User: The target is bacterial riboflavin synthase, which catalyses the last step in making vitamin B2. The site is a patch of strands, loops and a short helix, and the binder is a nanobody, numbered sequentially along its chain rather than by an antibody scheme.

Target: MFTGIVEELGFLKARNPAYLHIGAKLVLESLKVGDSIAVNGVCLTVTSFDSSSFHADIMPETLRLSNLGKLSSDSPLNLERALTLNSRMGGHLVQGHVDGTARLVSSVPDGSARLLTFETDQDLTRYMVHKGFVAVNGVSLTITDLQAKRFSISLVNLSGKSTNLGLLKPGDTVNIETDIIGKYVEKLCRTERGISPEFLAENGF

Starting nanobody: QVQLVESGGALVQPGGSLRLSCAASGFTINALRARWYRQAPGKEREWVAGMFVGQDLPSYEDSVKGRFTISRDDARNTVYLQMNSLKPEDTAVYYCNVADWDDYWGQGTQVTVSS

This is the structural model for those sequences.
């Protein structure tokens, strides 16, 4: 479990079908083999590490369903260590289970912030609400505009300078995890449309 | 007007050293990423070294690792590339790139390694 508050930017040293080799510093502190680290919002298990890098196994499905399969050497990576029982939750609950991807379609200045608009071919926006949370490359963000296949966020200067979201260009692909609360609300709303509470009450349920 | 200006390129003998500088004007180098690229004649531009702002974790292309060092000096608003043990294969135009919301590129500085 994660918060969507990125702790550091790492970089890709090497990738193959079985593992990623990632350069890092802060997230290596007190790290143990078997610990979880979110890499662009993808929960990965550490298999080995040294003073400047770690290895994590990656499943073929994860490479296909996330942007991790398209990264090159030196690609910037958002890194966050998994929550402990004593952790503060600065963002929202992030599982590290990417639901899909989106592409950046525009990035425009908005005062001291920047308005980013993403487009997805996947049915992800059904789990989103205006002013709700979304994790973009593992960064907890508030949705400022929402349409059928597009959503927008406002990226403040600190987040733009501390995450790989500050390096995005139009056409770049990002990992998306929708808020788990939104998934459960959509499931409950669909169930009510199928069988109404009035129908259940009228029939002795 | 925002500018990046590289300097320090020269003709040197094999085994020699150079220090390249990349000075910014019109903005502060508090950008997310600083990188050096090089382009030899007739070849594509290739990445050489990089660092993220606020992190002490530089990265290097394999052929320059151990010989080149990227650094920055915030007080001088400058990024450096220290190049040691230079080889003829290091002959190229070297470009500085500083990325934030926008990419900034310098005009390049020529490094020639020849006896």
């Amino acid at each position: 479990m994660f918060t969507g508050i990125v702790e550091e930017l790492g970089f890709l040293k090497a990738r193959n079908p079985a593992y990623l080799h990632i350069g890092a510093k802060l997230v290596l502190e007190s790290l143990k083999v078997g610990d979880s680290i979110a890499v662009n919002g993808v929960c990965l298990t550490v298999t080995s590490f040294d003073s400047s890098s770690f290895h994590a196994d990656i499943m073929p499905e994860t490479l296909r369903l996330s942007n991790l399969g398209k990264l090159s050497s030196d690609s910037p990576l958002n890194l966050e260590r998994a929550l402990t029982l004593n952790s503060r939750m600065g963002g929202h609950l992030v599982q590290g289970h990417v639901d899909g991807t989106a592409r950046l379609v525009s990035s425009v200045p908005d005062g001291s912030a920047r308005l980013l608009t993403f487009e997805t071919d996947q049915d992800l926006t059904r789990y989103m609400v205006h002013k709700g949370f979304v994790a973009v490359n593992g960064v907890s963000l508030t949705i400022t505009d929402l349409q059928a296949k597009r959503f927008s966020i406002s990226l403040v200067n600190l987040s733009g300078k501390s995450t790989n979201l500050g390096l995005l260009k139009p056409g770049d692909t990002v990992n998306i995890e929708t808020d788990i609360i939104g998934k459960y609300v959509e499931k409950l709303c669909r169930t009510e449309r199928g069988i109404s509470p009035e129908f259940l009450a009228e029939n002795g349920f | 007007q925002v500018q990046l200006v590289e300097s320090g390129g020269a003709l040197v003998q094999p085994g020699g050293s150079l220090r390249l500088s990349c000075a910014a004007s019109g903005f502060t180098i508090n950008a997310l990423r600083a990188r050096w690229y090089r382009q030899a004649p007739g070849k594509e531009r290739e990445w050489v070294a990089g660092m993220f702002v606020g992190q002490d974790l530089p990265s290097y292309e394999d052929s320059v690792k151990g010989r080149f060092t990227i650094s920055r000096d915030d007080a001088r608003n400058t990024v450096y590339l220290q190049m040691n043990s230079l080889k003829p294969e290091d002959t190229a135009v070297y470009y500085c790139n500083v990325a934030d919301w926008d990419d900034y590129w310098g005009q390049g500085t020529q490094v020639t390694v020849s006896s």

What kind of evidence is there?

Reply: All structures and binding outcomes here are computed, and none is measured.

User: The binder's A99, in CDR3, only grazes target L167. Does A99R weaken or strengthen the association?

Reply: It is predicted to weaken it greatly, leaving no reliable pose. A long, charged side chain may not fit beside that leucine. The starting design remains the incumbent, the best so far.

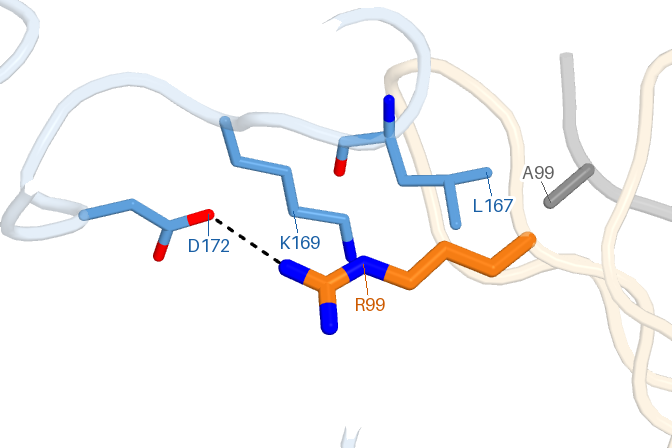
A99R near target L167, K169 and D172, with the old side chain gray, the new one orange and target residues blue. Here and below, any dashes link polar atoms that lie close in one sampled model; the description keeps to bonds found in a majority of the models.

User: Q55 in CDR2 rests against target L9 and hydrogen-bonds to its backbone. Does binding survive Q55W intact?

Reply: No, predicted binding falls sharply, and the candidate has no convincing placement. Tryptophan probably sacrifices the amide's hydrogen bond while adding awkward bulk.

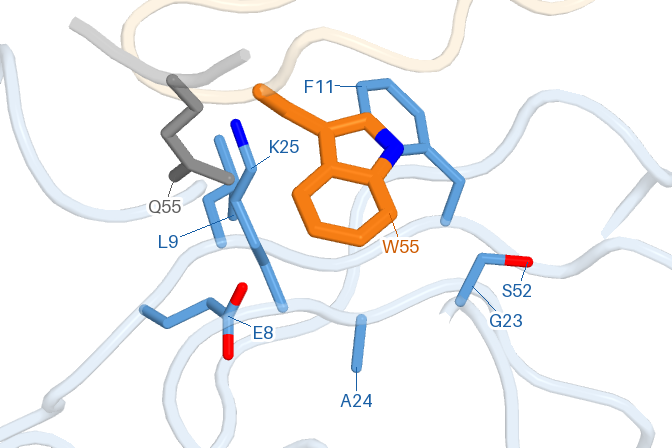
Q55W near target E8, L9, F11 and K25.

User: L32 in CDR1 nestles among target L9, K161, G166 and L167. Is L32Y favourable or unfavourable?

Reply: Strongly unfavourable in the prediction, with no dependable complex. The tyrosine ring may be too large for the space leucine fills.

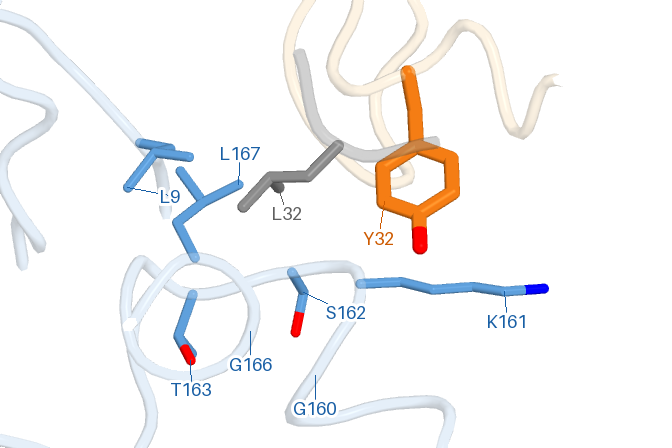
L32Y among target L9, K161, G166 and L167.

User: Would L32E, putting an acid in that same space by target K161, be preferred over the incumbent?

Reply: No, the incumbent is expected to bind far better. No clear pose emerges. Burying a charge between the target's leucines plausibly costs more than the lysine could repay.

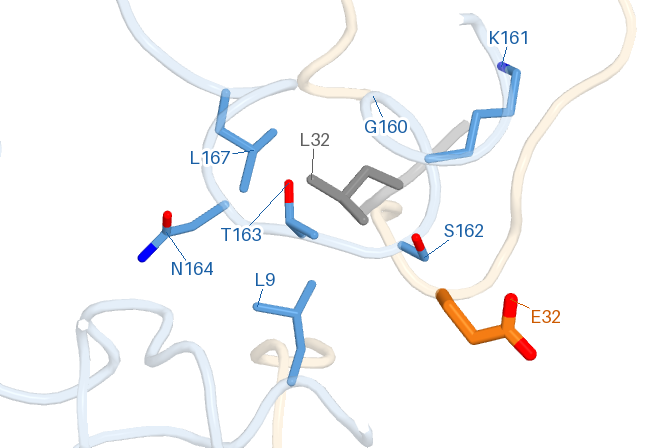
L32E, laid onto the incumbent's pose, near target L9, K161 and L167.

User: N30 in CDR1 hydrogen-bonds to target K161 through side chain and backbone. Is N30R expected to keep, gain or lose binding?

Reply: It is likely to lose a great deal. Its placement is uncertain, but repulsion between arginine and the lysine is a reasonable explanation.

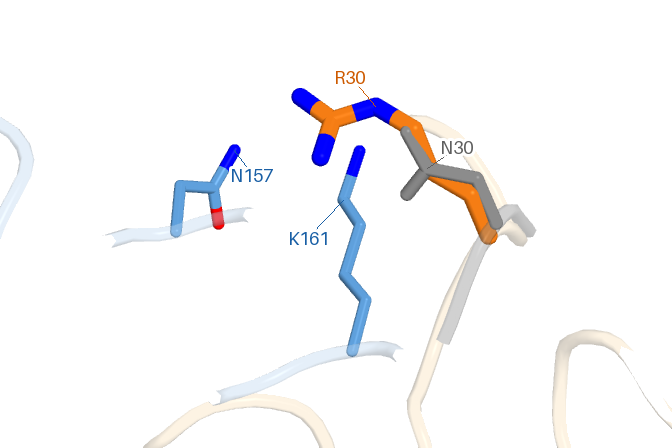
N30R beside target N157 and K161.

User: S59 in CDR2 lies against target F11. Verdict on S59T?

Reply: Highly detrimental, as computed, with no trustworthy pose. The added methyl might crowd the ring, though the contacts do not explain so large an effect.

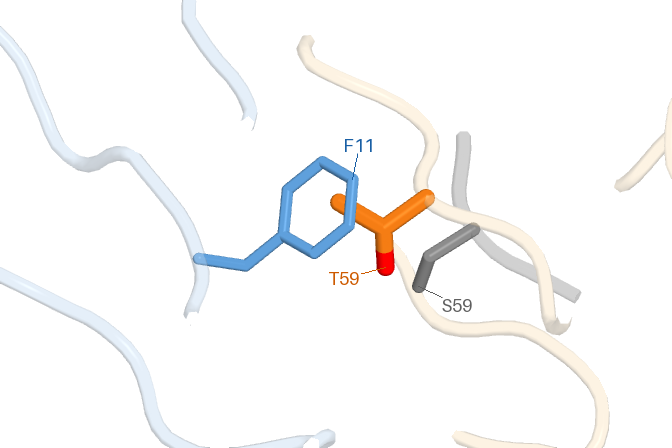
S59T beside target F11.

User: F52 in CDR2 covers target L9, F11 and P76. Does F52V weaken or strengthen the association?

Reply: It weakens the modelled association, and the binding arrangement becomes unclear. Valine is probably too short to span this hydrophobic patch.

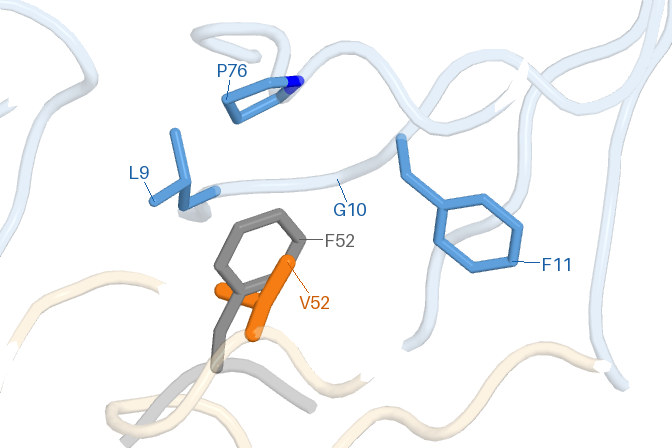
F52V near target L9, G10, F11 and P76.

User: Back to the binder's L32, between target L9 and L167. Does binding survive the conservative L32M intact?

Reply: No, it is predicted to weaken severely, again without a credible pose. With tyrosine, glutamate and methionine all losing, the pocket seems to need leucine's branched shape as well as its hydrophobicity.

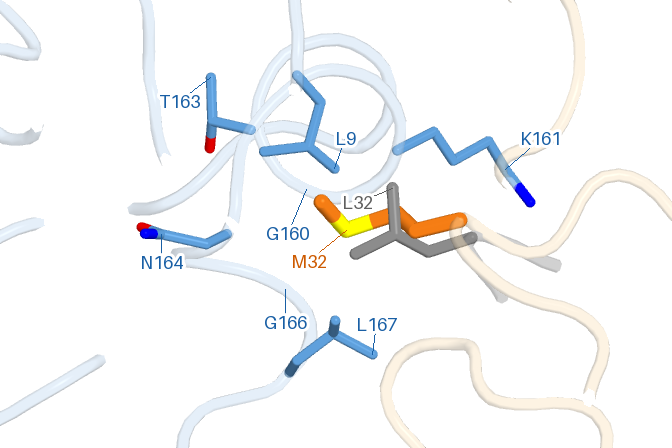
L32M among target L9, K161, G166 and L167.

User: W101 in CDR3 contacts target R114, L155, G160 and G166. Is W101F favourable or unfavourable?

Reply: Favourable, by prediction. F101 keeps those contacts, and its backbone hydrogen-bonds to target K169 and the backbone of G166. The binder's D100 also gains a backbone hydrogen bond to K169, while its F52 loses touch with target F11. The smaller ring may let the loop settle closer. This candidate becomes the incumbent.

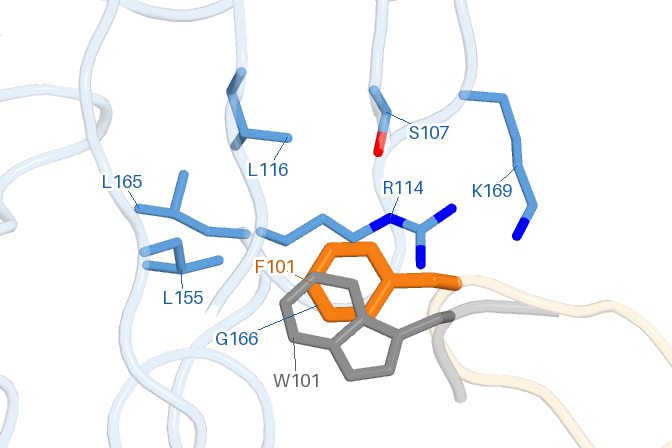
W101F near target R114, L155, G166 and K169.

User: Besides that backbone bond, D100 in CDR3 forms a salt bridge with target K161. Would D100L be preferred over the incumbent?

Reply: Yes, it is expected to bind far better. L100 gives up both polar contacts and lies against target K161 and G166. The salt bridge from binder D103 to target K169, seen in the starting design, reappears, while binder N30 loses its backbone bond to K161. Nonpolar contact along the lysine may be worth more here than charge pairing. The incumbent is now W101F+D100L.

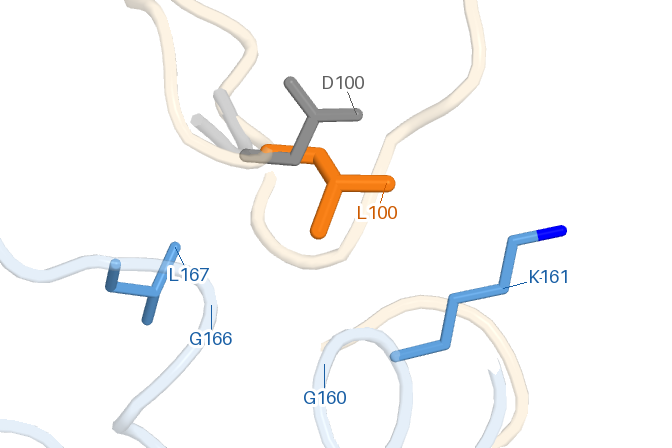
D100L near target G160, K161, G166 and L167.

User: In this altered loop, A99 still just brushes target L167. Should A99R now keep, gain or lose binding?

Reply: It is likely to lose heavily again, with no settled pose. The neighbouring changes apparently do nothing to accommodate arginine.

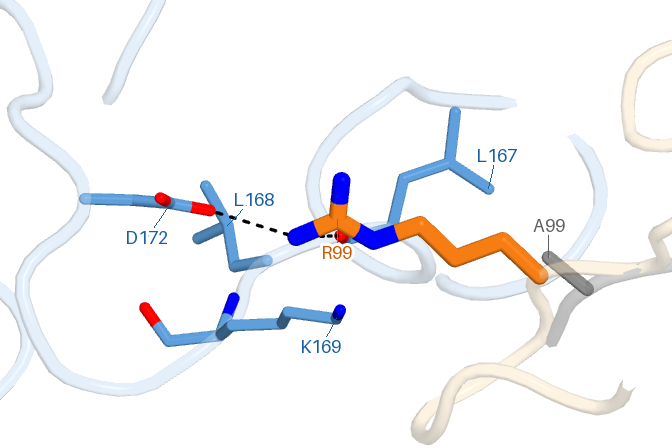
A99R near target L167, L168, K169 and D172.

User: The binder's N30 now makes only glancing contact with target K161. Verdict on N30D?

Reply: Beneficial, as modelled. D30 sits against K161 and forms a salt bridge with it. Charge complementarity would explain both this gain and the loss with arginine. N30D joins the incumbent.

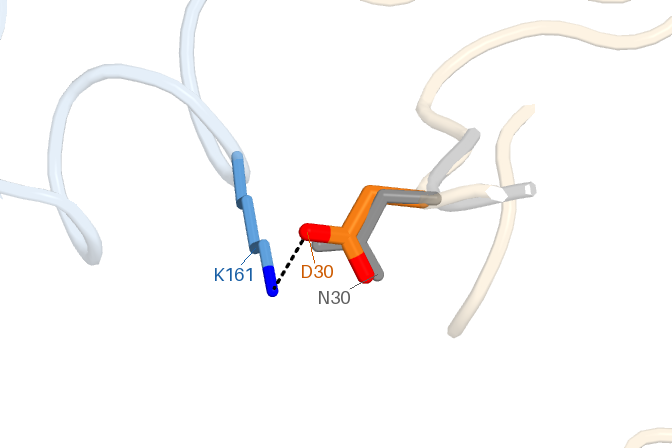
N30D beside target K161.

User: The binder's F52 currently touches target L9, G10 and P76. Does F52M weaken or strengthen the association?

Reply: It weakens it greatly in the prediction. M52 still reaches L9 and P76 but misses G10. Binder L57 also loses target G23, and binder R33 comes near the like-charged target K169. Since valine loses too, a broad, rigid ring may be what seats this part of the nanobody.

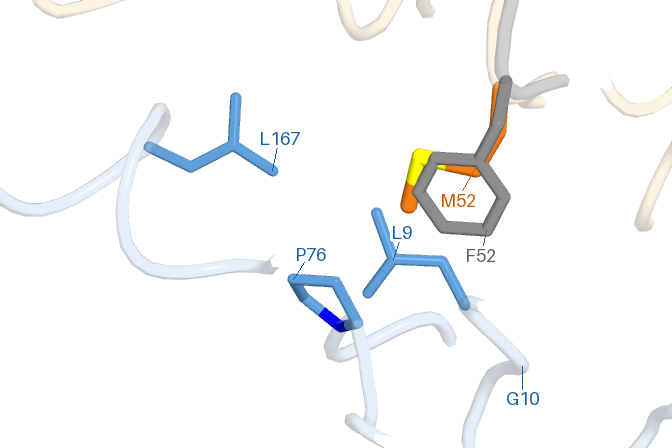
F52M near target L9, G10, P76 and L167.

User: D103 in CDR3 makes its salt bridge with target K169. Does binding survive D103N intact?

Reply: No, computed binding drops steeply, and the complex cannot be placed with confidence. Asparagine has nearly the same shape, which points to the missing charge as the cause.

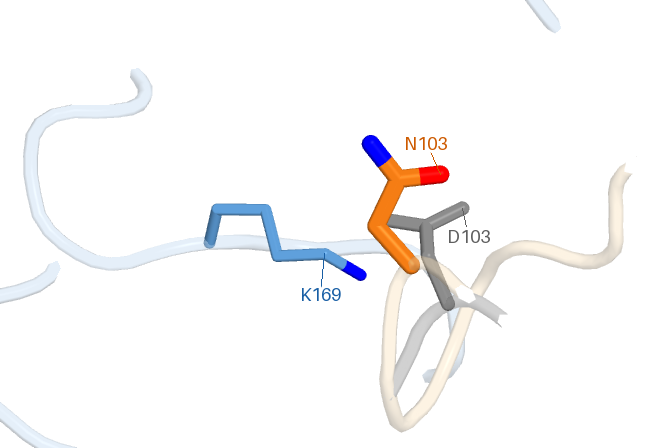
D103N, laid onto the incumbent's pose, beside target K169.

User: The binder's F101 leans on target R114, L155 and G166, with backbone hydrogen bonds to G166 and K169. Is F101H favourable or unfavourable?

Reply: Unfavourable, as predicted. H101 gains a hydrogen bond to R114 but loses the L155 contact and the bond to K169. Binder R35 also loses its hydrogen bond to the backbone of target D74. Taken with tryptophan's result, this suggests that a medium-sized, nonpolar ring fits best.

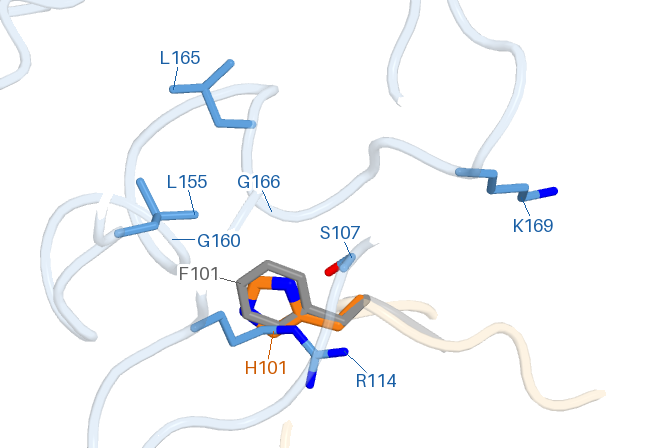
F101H near target R114, L155, G166 and K169.

User: Which design comes out best overall?

Reply: The incumbent, N30D+D100L+F101 in place of W101, that is, N30D+D100L+W101F. It has a confidently modelled interface and is predicted to bind far better than the starting design.

Final nanobody: QVQLVESGGALVQPGGSLRLSCAASGFTIDALRARWYRQAPGKEREWVAGMFVGQDLPSYEDSVKGRFTISRDDARNTVYLQMNSLKPEDTAVYYCNVALFDDYWGQGTQVTVSS

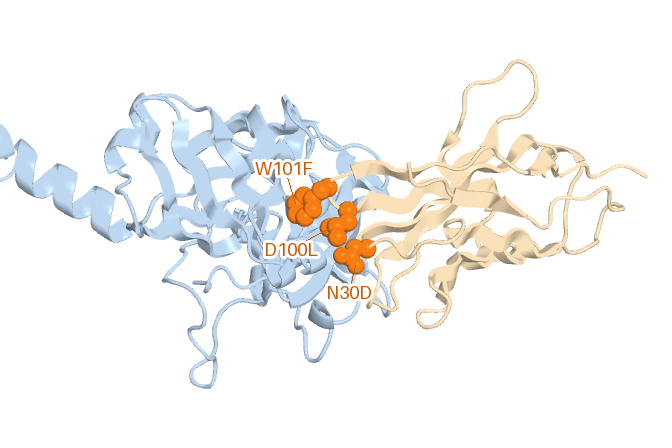
The whole final complex, with the target pale blue, the binder pale orange and the side chains of N30D+D100L+W101F as orange spheres.

User: What does this target want from a binder?

Reply: The predictions favour closely fitted hydrophobic side chains. On the binder, that means leucine at 32 between target L9 and L167, phenylalanine at 52 over L9 and P76, leucine at 100 against K161 and G166, and phenylalanine at 101 against R114 and L155.

They also favour acids at binder positions 30 and 103, paired with target K161 and K169 respectively. Placement matters, since at 100 leucine does better than a salt-bridging aspartate. Binder R35 pairs with target D74, and binder D56 with target K25, though no candidate tests either position.

The modelled outcomes support keeping glutamine at 55 and the small residues at 59 and 99. They argue against arginine at 30 or 99, tryptophan at 55, histidine at 101 and removing the charge at 103. Even mild-looking changes such as L32M, F52M and S59T carry large predicted losses, so similar chemistry seems insufficient without the matching shape.